Mutating a nanobody against a Nitrospirota PilZ domain

An isoleucine, its branched hydrocarbon side chain projecting from a β-strand, lay beneath two loops of the starting nanobody. It belonged to the target, a PilZ domain-containing protein from Nitrospirota, and was part of a site made of strands and adjoining loops. Nothing was tested at the bench, so all structures and effects on binding are model predictions.

Target sequence: MHSRGRLIPDARLRQRPSEDTTVTEQRQHVRYQVEFPAIFAGAPSGVGIVYNLGMGGCKVVSDLPVKTGIRFTVHLQTPEQPIAITIQAATVQWTLKHEFGVEFHEMLEQERTRLGQFLATQANVVP

Starting nanobody sequence: QVQLQESGGGLVQAGGSLRLSCAASGNIDSLGLMGWYRQAPGKEREFVAAIGWAGVTAYADSVKGRFTISRDNAKNTVYLQMNSLKPEDTAVYYCASGGPRYWGQGTQVTVSS

Computed backbone of the complex, before any changes:
Amino acid sequence: MHSRGRLIPDARLRQRPSEDTTVTEQRQHVRYQVEFPAIFAGAPSGVGIVYNLGMGGCKVVSDLPVKTGIRFTVHLQTPEQPIAITIQAATVQWTLKHEFGVEFHEMLEQERTRLGQFLATQANVVP
Amino acid sequence: QVQLQESGGGLVQAGGSLRLSCAASGNIDSLGLMGWYRQAPGKEREFVAAIGWAGVTAYADSVKGRFTISRDNAKNTVYLQMNSLKPEDTAVYYCASGGPRYWGQGTQVTVSS
């Protein structure tokens, strides 16, 4: 049984100003529209699709059973790079059905540089 | 655009081993994350293991220490070495790619007691 189709961010996606309407979460980094898989290593471990990526975090679509506060390592399987970009520690900040947001906490300087270089090649900034 | 062909399934006694293979072709960006899922009769499909292009892995708790996922990027092939097999490992095993977006046809693994 395939319970998940491809997500279509068309009619539901409205251009909203990214001001303080999100209340408790402040974005300090630009977010880019991306779509690529990641591996989450921890308790639990699994996979997901990364969206809305910046230097400080991302949104994930996954069936991984997480809840707010879970920490894990994230391996970003970015396109065009054979070696994943590793976030040594990330924390789940929110969950909603099959989506969750993560905040990046620990990243080796080499990985931070690689993430920045990847993001610099992206054209589609998320407002 | 991605085609996945599993092989290596079969009947094996408990405690035995099998090695599954999945040959992949198509869009190379979709081959960055490859994995195995399984579905037993009457159950939902469940995650077994995944591997990224550079070899980073993840495993379901139920298979850690018994199963090993690996890949040969030159052949676009992913393997699942299954050791110390148990009757509860009986399932159709599916190769998957892209998080997953693409699925193979499945290969039956049956572990007899």

Residues are numbered sequentially along each chain, without an antibody numbering scheme. At the start, the nanobody's Leu33 in CDR1 lay against the target's Pro37, Ile39 and Val47. In CDR2, Trp53 met the target's Pro82, Ala54 its Ile83, Val56 its Ile39 and His75, and Ala58 its Ser45. Framework Phe47 covered the target's Gly46, and Arg101 in CDR3 formed a salt bridge with the target's Glu35. Each step mutated the parent, meaning the best nanobody so far, and was compared with it.

V56L, in CDR2, was predicted to weaken binding. Valine had rested against the target's Ile39 and His75, whereas the leucine variant could not be placed reliably. The longer hydrocarbon side chain may have fitted poorly there, and the parent was kept.

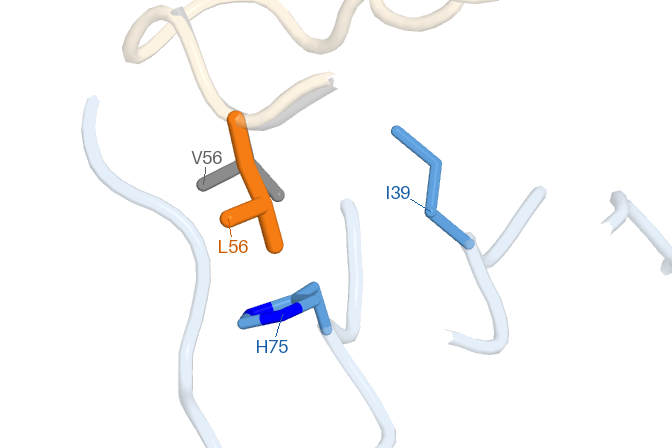
V56L laid onto the parent's pose near target Ile39 and His75, with the old side chain gray, the new one orange and target residues blue. The close-ups each come from a single predicted structure, whose polar contacts are dashed; the discussion ignores those that don't recur across predictions.

G52S, also in CDR2, made the modelled interaction much stronger and gave a new parent. Serine, like glycine, only grazed the target's Ile39 and Gln77, but the pose shifted. The nanobody's Asp29 gained contact with target Pro79, Leu33 with target Ala38, and Phe47 with target Ser45. Serine permits fewer backbone conformations than glycine, so it may have acted by settling the loop in a better position.

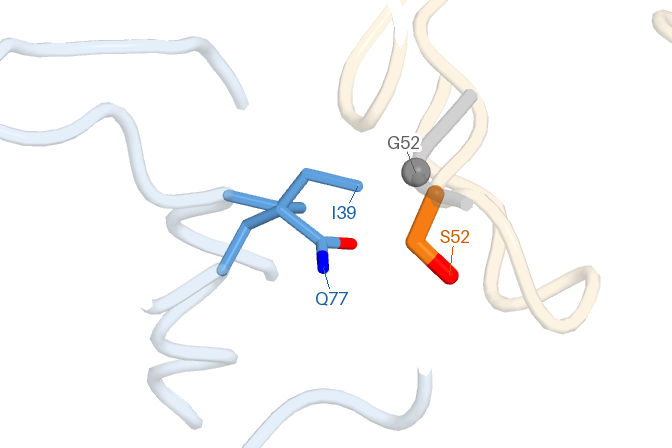
G52S beside target Ile39 and Gln77.

G32L/L33Y/G99A, spanning CDR1 and CDR3, scored far below the parent and yielded no dependable pose. Leu33 had fitted against the target's Pro37, Ala38, Ile39, Val47 and Gln77, while Gly32 skimmed target Gln77 and Gly99 the strand around target Val47. All three replacements added bulk, which suggested crowding, though none could be blamed individually.

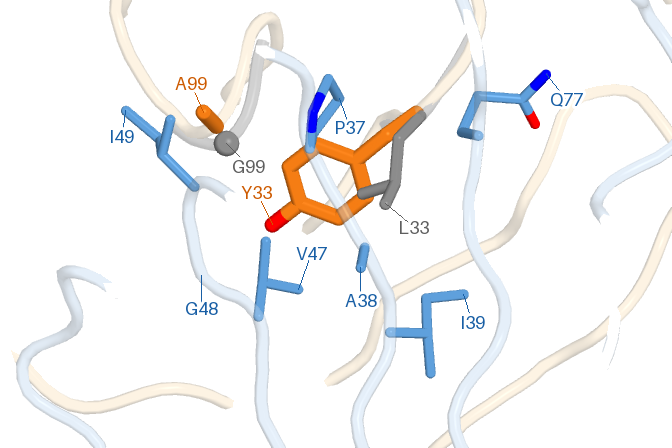
L33Y and G99A laid onto the parent's pose among target Pro37, Ile39, Val47 and Gln77.

A50M, in CDR2, was predicted to be strongly deleterious. Alanine's methyl group had sat directly against the target's Ile39, and with methionine the arrangement of the complex became uncertain. Although hydrophobic, methionine was probably too long for the space.

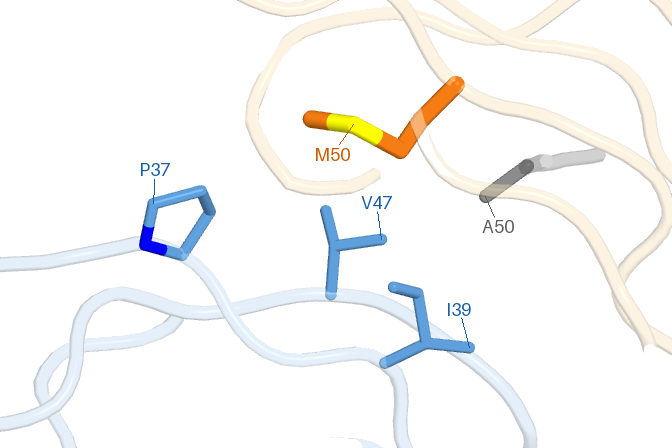
A50M near target Pro37, Ile39 and Val47.

G32K/G98E/G99F was predicted to bind much more weakly. Where the glycines had made only glancing contact, Lys32 hydrogen-bonded to the backbone of target Gln81 and Phe99 leaned on target Val47, while Glu98 found no steady partner. Meanwhile, the nanobody's Asp29 lost target Pro79, and Leu33 lost target Ala38 and Gln77. The new contacts apparently came at the cost of CDR1's existing fit.

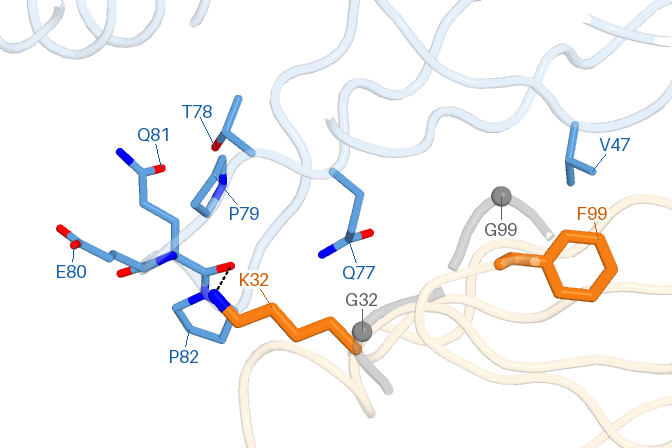
G99F and G32K with target Val47 and the loop from Gln77 to Pro82.

V56N was predicted to be beneficial and was carried forward. Asparagine kept the contact with the target's His75, by then valine's only partner, and the nanobody's Ala58 gained one with target Ala41. A compact amide may suit a polar histidine neighbour better than valine or leucine does, although no hydrogen bond appeared and leucine had been tried in an earlier parent.

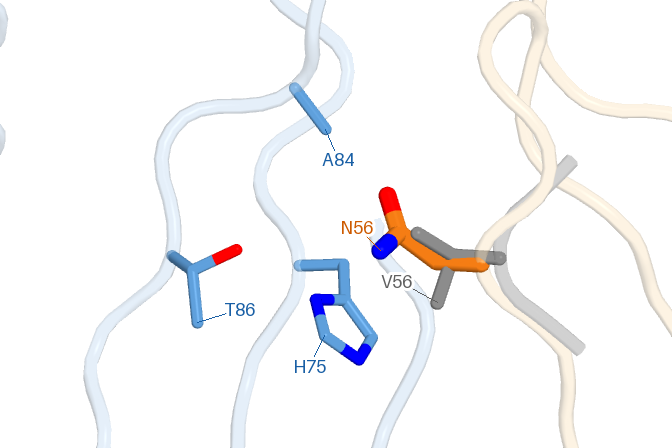
V56N near target His75, Ala84 and Thr86.

S52N scored below the parent. Serine had lightly touched the target's Ile39, Gln77 and Ala84, and asparagine pressed more fully against Ile39. However, the nanobody's Trp53 lost a backbone hydrogen bond to target Gln77, Ala54 lost target Ile83, and Ala58 lost target Ala41. The larger side chain seemed to push the rest of CDR2 out of place, so serine stayed.

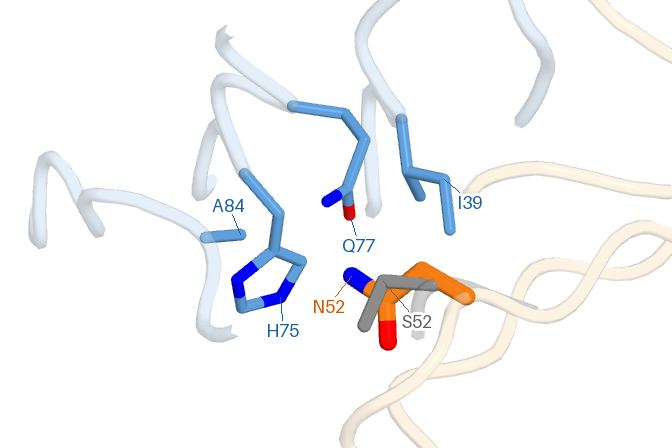
S52N among target Ile39, His75, Gln77 and Ala84.

With G98R, in CDR3, the modelled interaction got much weaker. Glycine had only brushed the target's Pro37 and Ile49, whereas arginine lay along Pro37 and hydrogen-bonded to the backbone of target Glu35. These contacts looked favorable and did not explain the result. The mutation was not kept at this step.

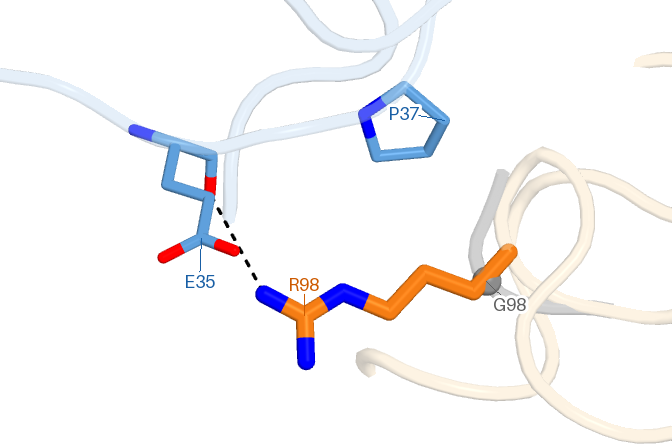
G98R beside target Glu35 and Pro37.

G99Y was predicted to weaken binding sharply. Glycine had lain lightly over the target's Pro37, Val47, Gly48 and Ile49, and the tyrosine ring made fuller contact with Pro37 and Ile49. Over in CDR1, though, Asp29 lost target Pro79 and its hydrogen bond to the backbone of target Glu80. Relief from the nearby negative charge of Glu80 evidently did not compensate. Bulk at position 99 may have tilted the nanobody away from that loop.

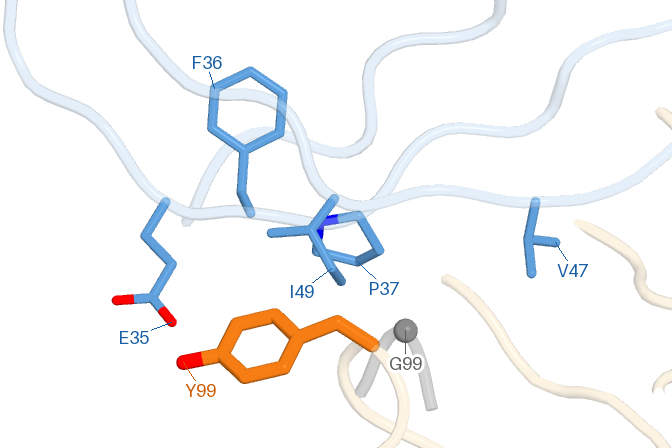
G99Y near target Pro37, Val47 and Ile49.

D29R/I51V/S52K scored far below the parent, with no trustworthy pose. It removed Asp29, which had held the target's Pro79 and Glu80 backbone, and changed Ile51 and Ser52, both at the fringe of target Ile39. Arginine might have complemented the charge of Glu80, but lysine put a long, charged chain where even asparagine had been unfavorable. The separate effects could not be resolved.

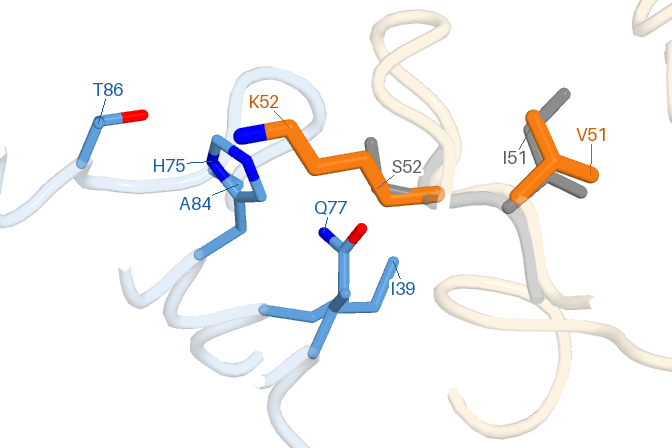
S52K and I51V laid onto the parent's pose near target Ile39, His75 and Gln77.

L31T/G32Y/G98R was predicted to bind more tightly and became the parent. Position 31 had no steady target contact before or after. Tyr32 spread across the target's Gln77, Gln81 and Pro82, where glycine had just reached Gln77, and aromatic rings commonly stack well against proline and glutamine. Arg98 again met target Pro37 and the Glu35 backbone, and the nanobody's Pro100 gained target Ile49. Asp29 was no longer close to the charge of target Glu80, although Trp53 lost its hydrogen bond to target Gln77 and Ala58 lost target Ala41. Since G98R alone had scored poorly, the gain appeared to depend on the CDR1 changes.

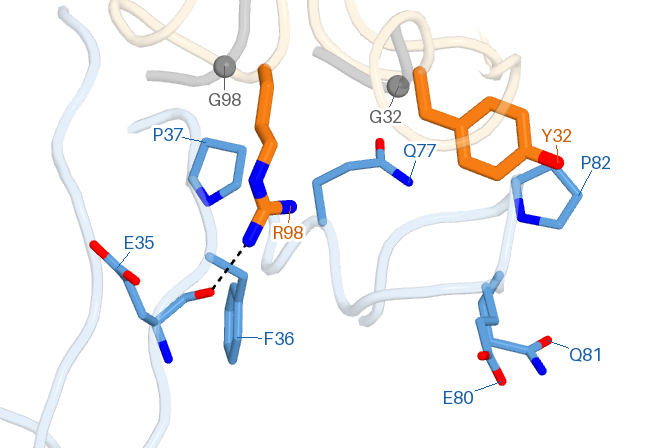
G32Y and G98R with target Glu35, Pro37, Gln77, Gln81 and Pro82.

Y32G, a reversion, was predicted to be highly deleterious. Without the ring, position 32 kept only a faint contact with the target's Gln77. The nanobody's Asp29 also let go of target Pro79 and Glu80, and Pro100 of target Ile49. This isolated Tyr32 as necessary alongside Thr31 and Arg98, perhaps because it steadied the whole pose, and it was retained.

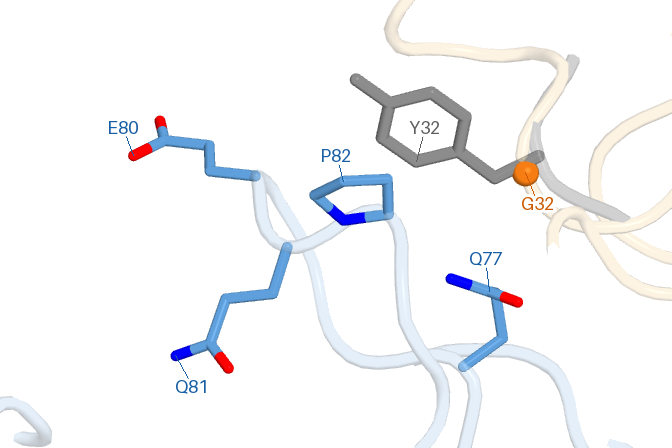
Y32G facing target Gln77, Glu80, Gln81 and Pro82.

For D29L/Y32I/G99W, the modelled interaction became far weaker. Leu29 gave up aspartate's hydrogen bond and scarcely reached the target's Glu80, while Ile32 kept target Gln77 and Pro82 but missed Gln81. Trp99 rested on target Pro37 and Val47, yet Leu33 lost target Ala38 and Gln77, and Ala50 lost target Ile39. The pattern resembled that of other bulky residues at position 99, though any of the three mutations could have contributed.

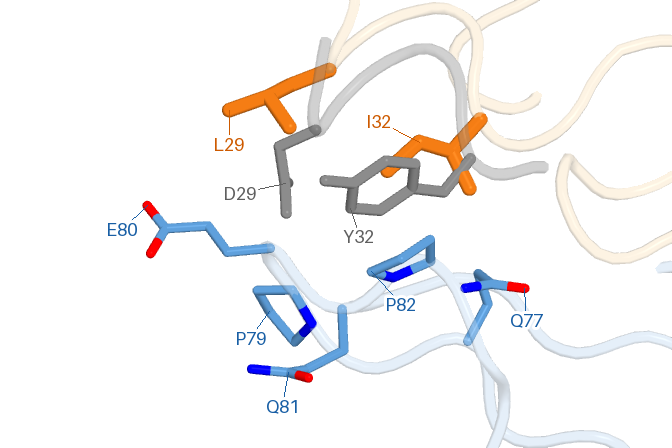
Y32I and D29L along the target loop from Gln77 to Pro82.

A58M, in CDR2, was predicted to bind far more weakly. Alanine had sat just within reach of the target's Ile39, Phe40, Ser45 and Gly46, and the methionine variant had no well-defined pose. Those light contacts probably marked a narrow gap with no room for a long side chain.

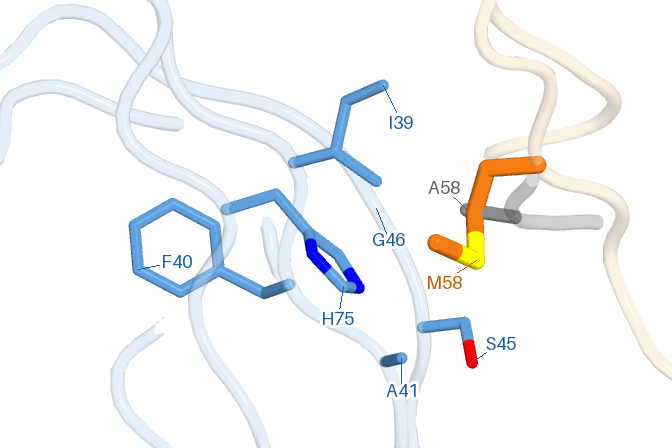
A58M near target Ile39, Phe40, Ser45 and Gly46.

D29W was predicted to be neutral, and the parent stood. Tryptophan exchanged aspartate's contact with target Pro79 and hydrogen bond to the Glu80 backbone for packing against Glu80. Such different residues scoring alike suggested a tolerant edge of the interface.

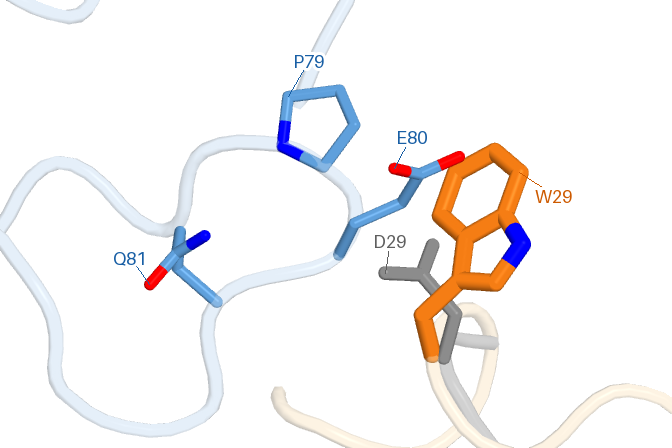
D29W beside target Pro79, Glu80 and Gln81.

Y59F, in CDR2, scored about level with the parent and was not adopted. Both rings made only marginal contact with the target's Ser45, so the tyrosine hydroxyl appeared to contribute little.

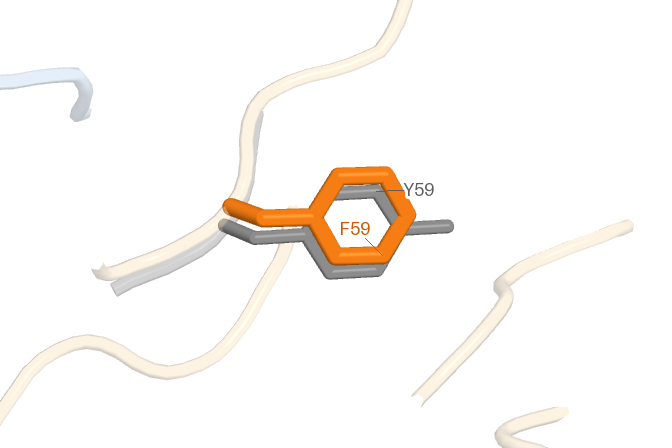
Y59F, with no target residue close enough to be drawn.

R101K left predicted binding essentially unchanged, and arginine stayed. The salt bridge with the target's Glu35 disappeared, and lysine found no lasting partner. The bridge may have been worth little, as is common for charge pairs exposed to water, or retaining the positive charge may have sufficed.

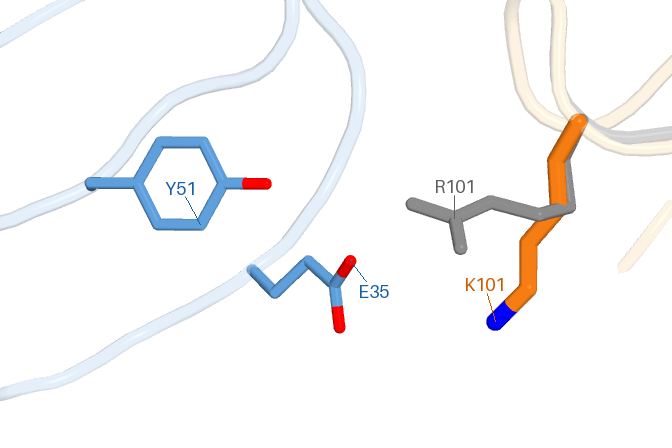
R101K near target Glu35 and Tyr51.

The best design overall carried L31T/G32Y/G52S/V56N/G98R. It scored far above the starting nanobody, and its interface was modelled with confidence.

Final nanobody sequence: QVQLQESGGGLVQAGGSLRLSCAASGNIDSTYLMGWYRQAPGKEREFVAAISWAGNTAYADSVKGRFTISRDNAKNTVYLQMNSLKPEDTAVYYCASRGPRYWGQGTQVTVSS

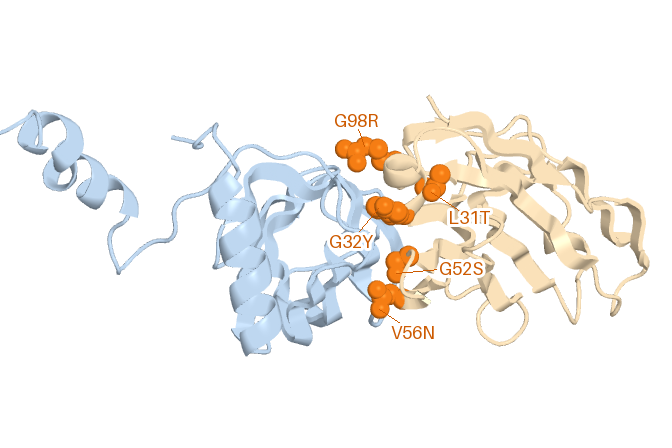
The whole final complex, with the target pale blue, the nanobody pale orange and side chains that differ from the start as orange spheres.

The predictions favored a binder that lay close against the target's strands and reached onto the loop from Gln77 to Pro82. On the strands, the nanobody's hydrophobic Leu33 and small Ala50 covered target Ile39, with Phe47 over target Gly46 and Val47 and Pro100 against target Ile49. On the loop, the models favored the ring of Tyr32, accompanied by Trp53 and Ala54 against target Pro82 and Ile83. They preferred a small serine at binder position 52 and a polar asparagine at 56, beside target His75. Arg98 reached target Glu35 and Pro37 but was favorable only in a design containing Tyr32, and its own contribution remained unknown. Binder positions 29, 59 and 101 tolerated the single substitutions tried. The main thing the predictions advised against was added bulk at binder positions 50, 58 and 99, or anything larger than serine at 52, since even a side chain that gained contacts of its own could cost more elsewhere.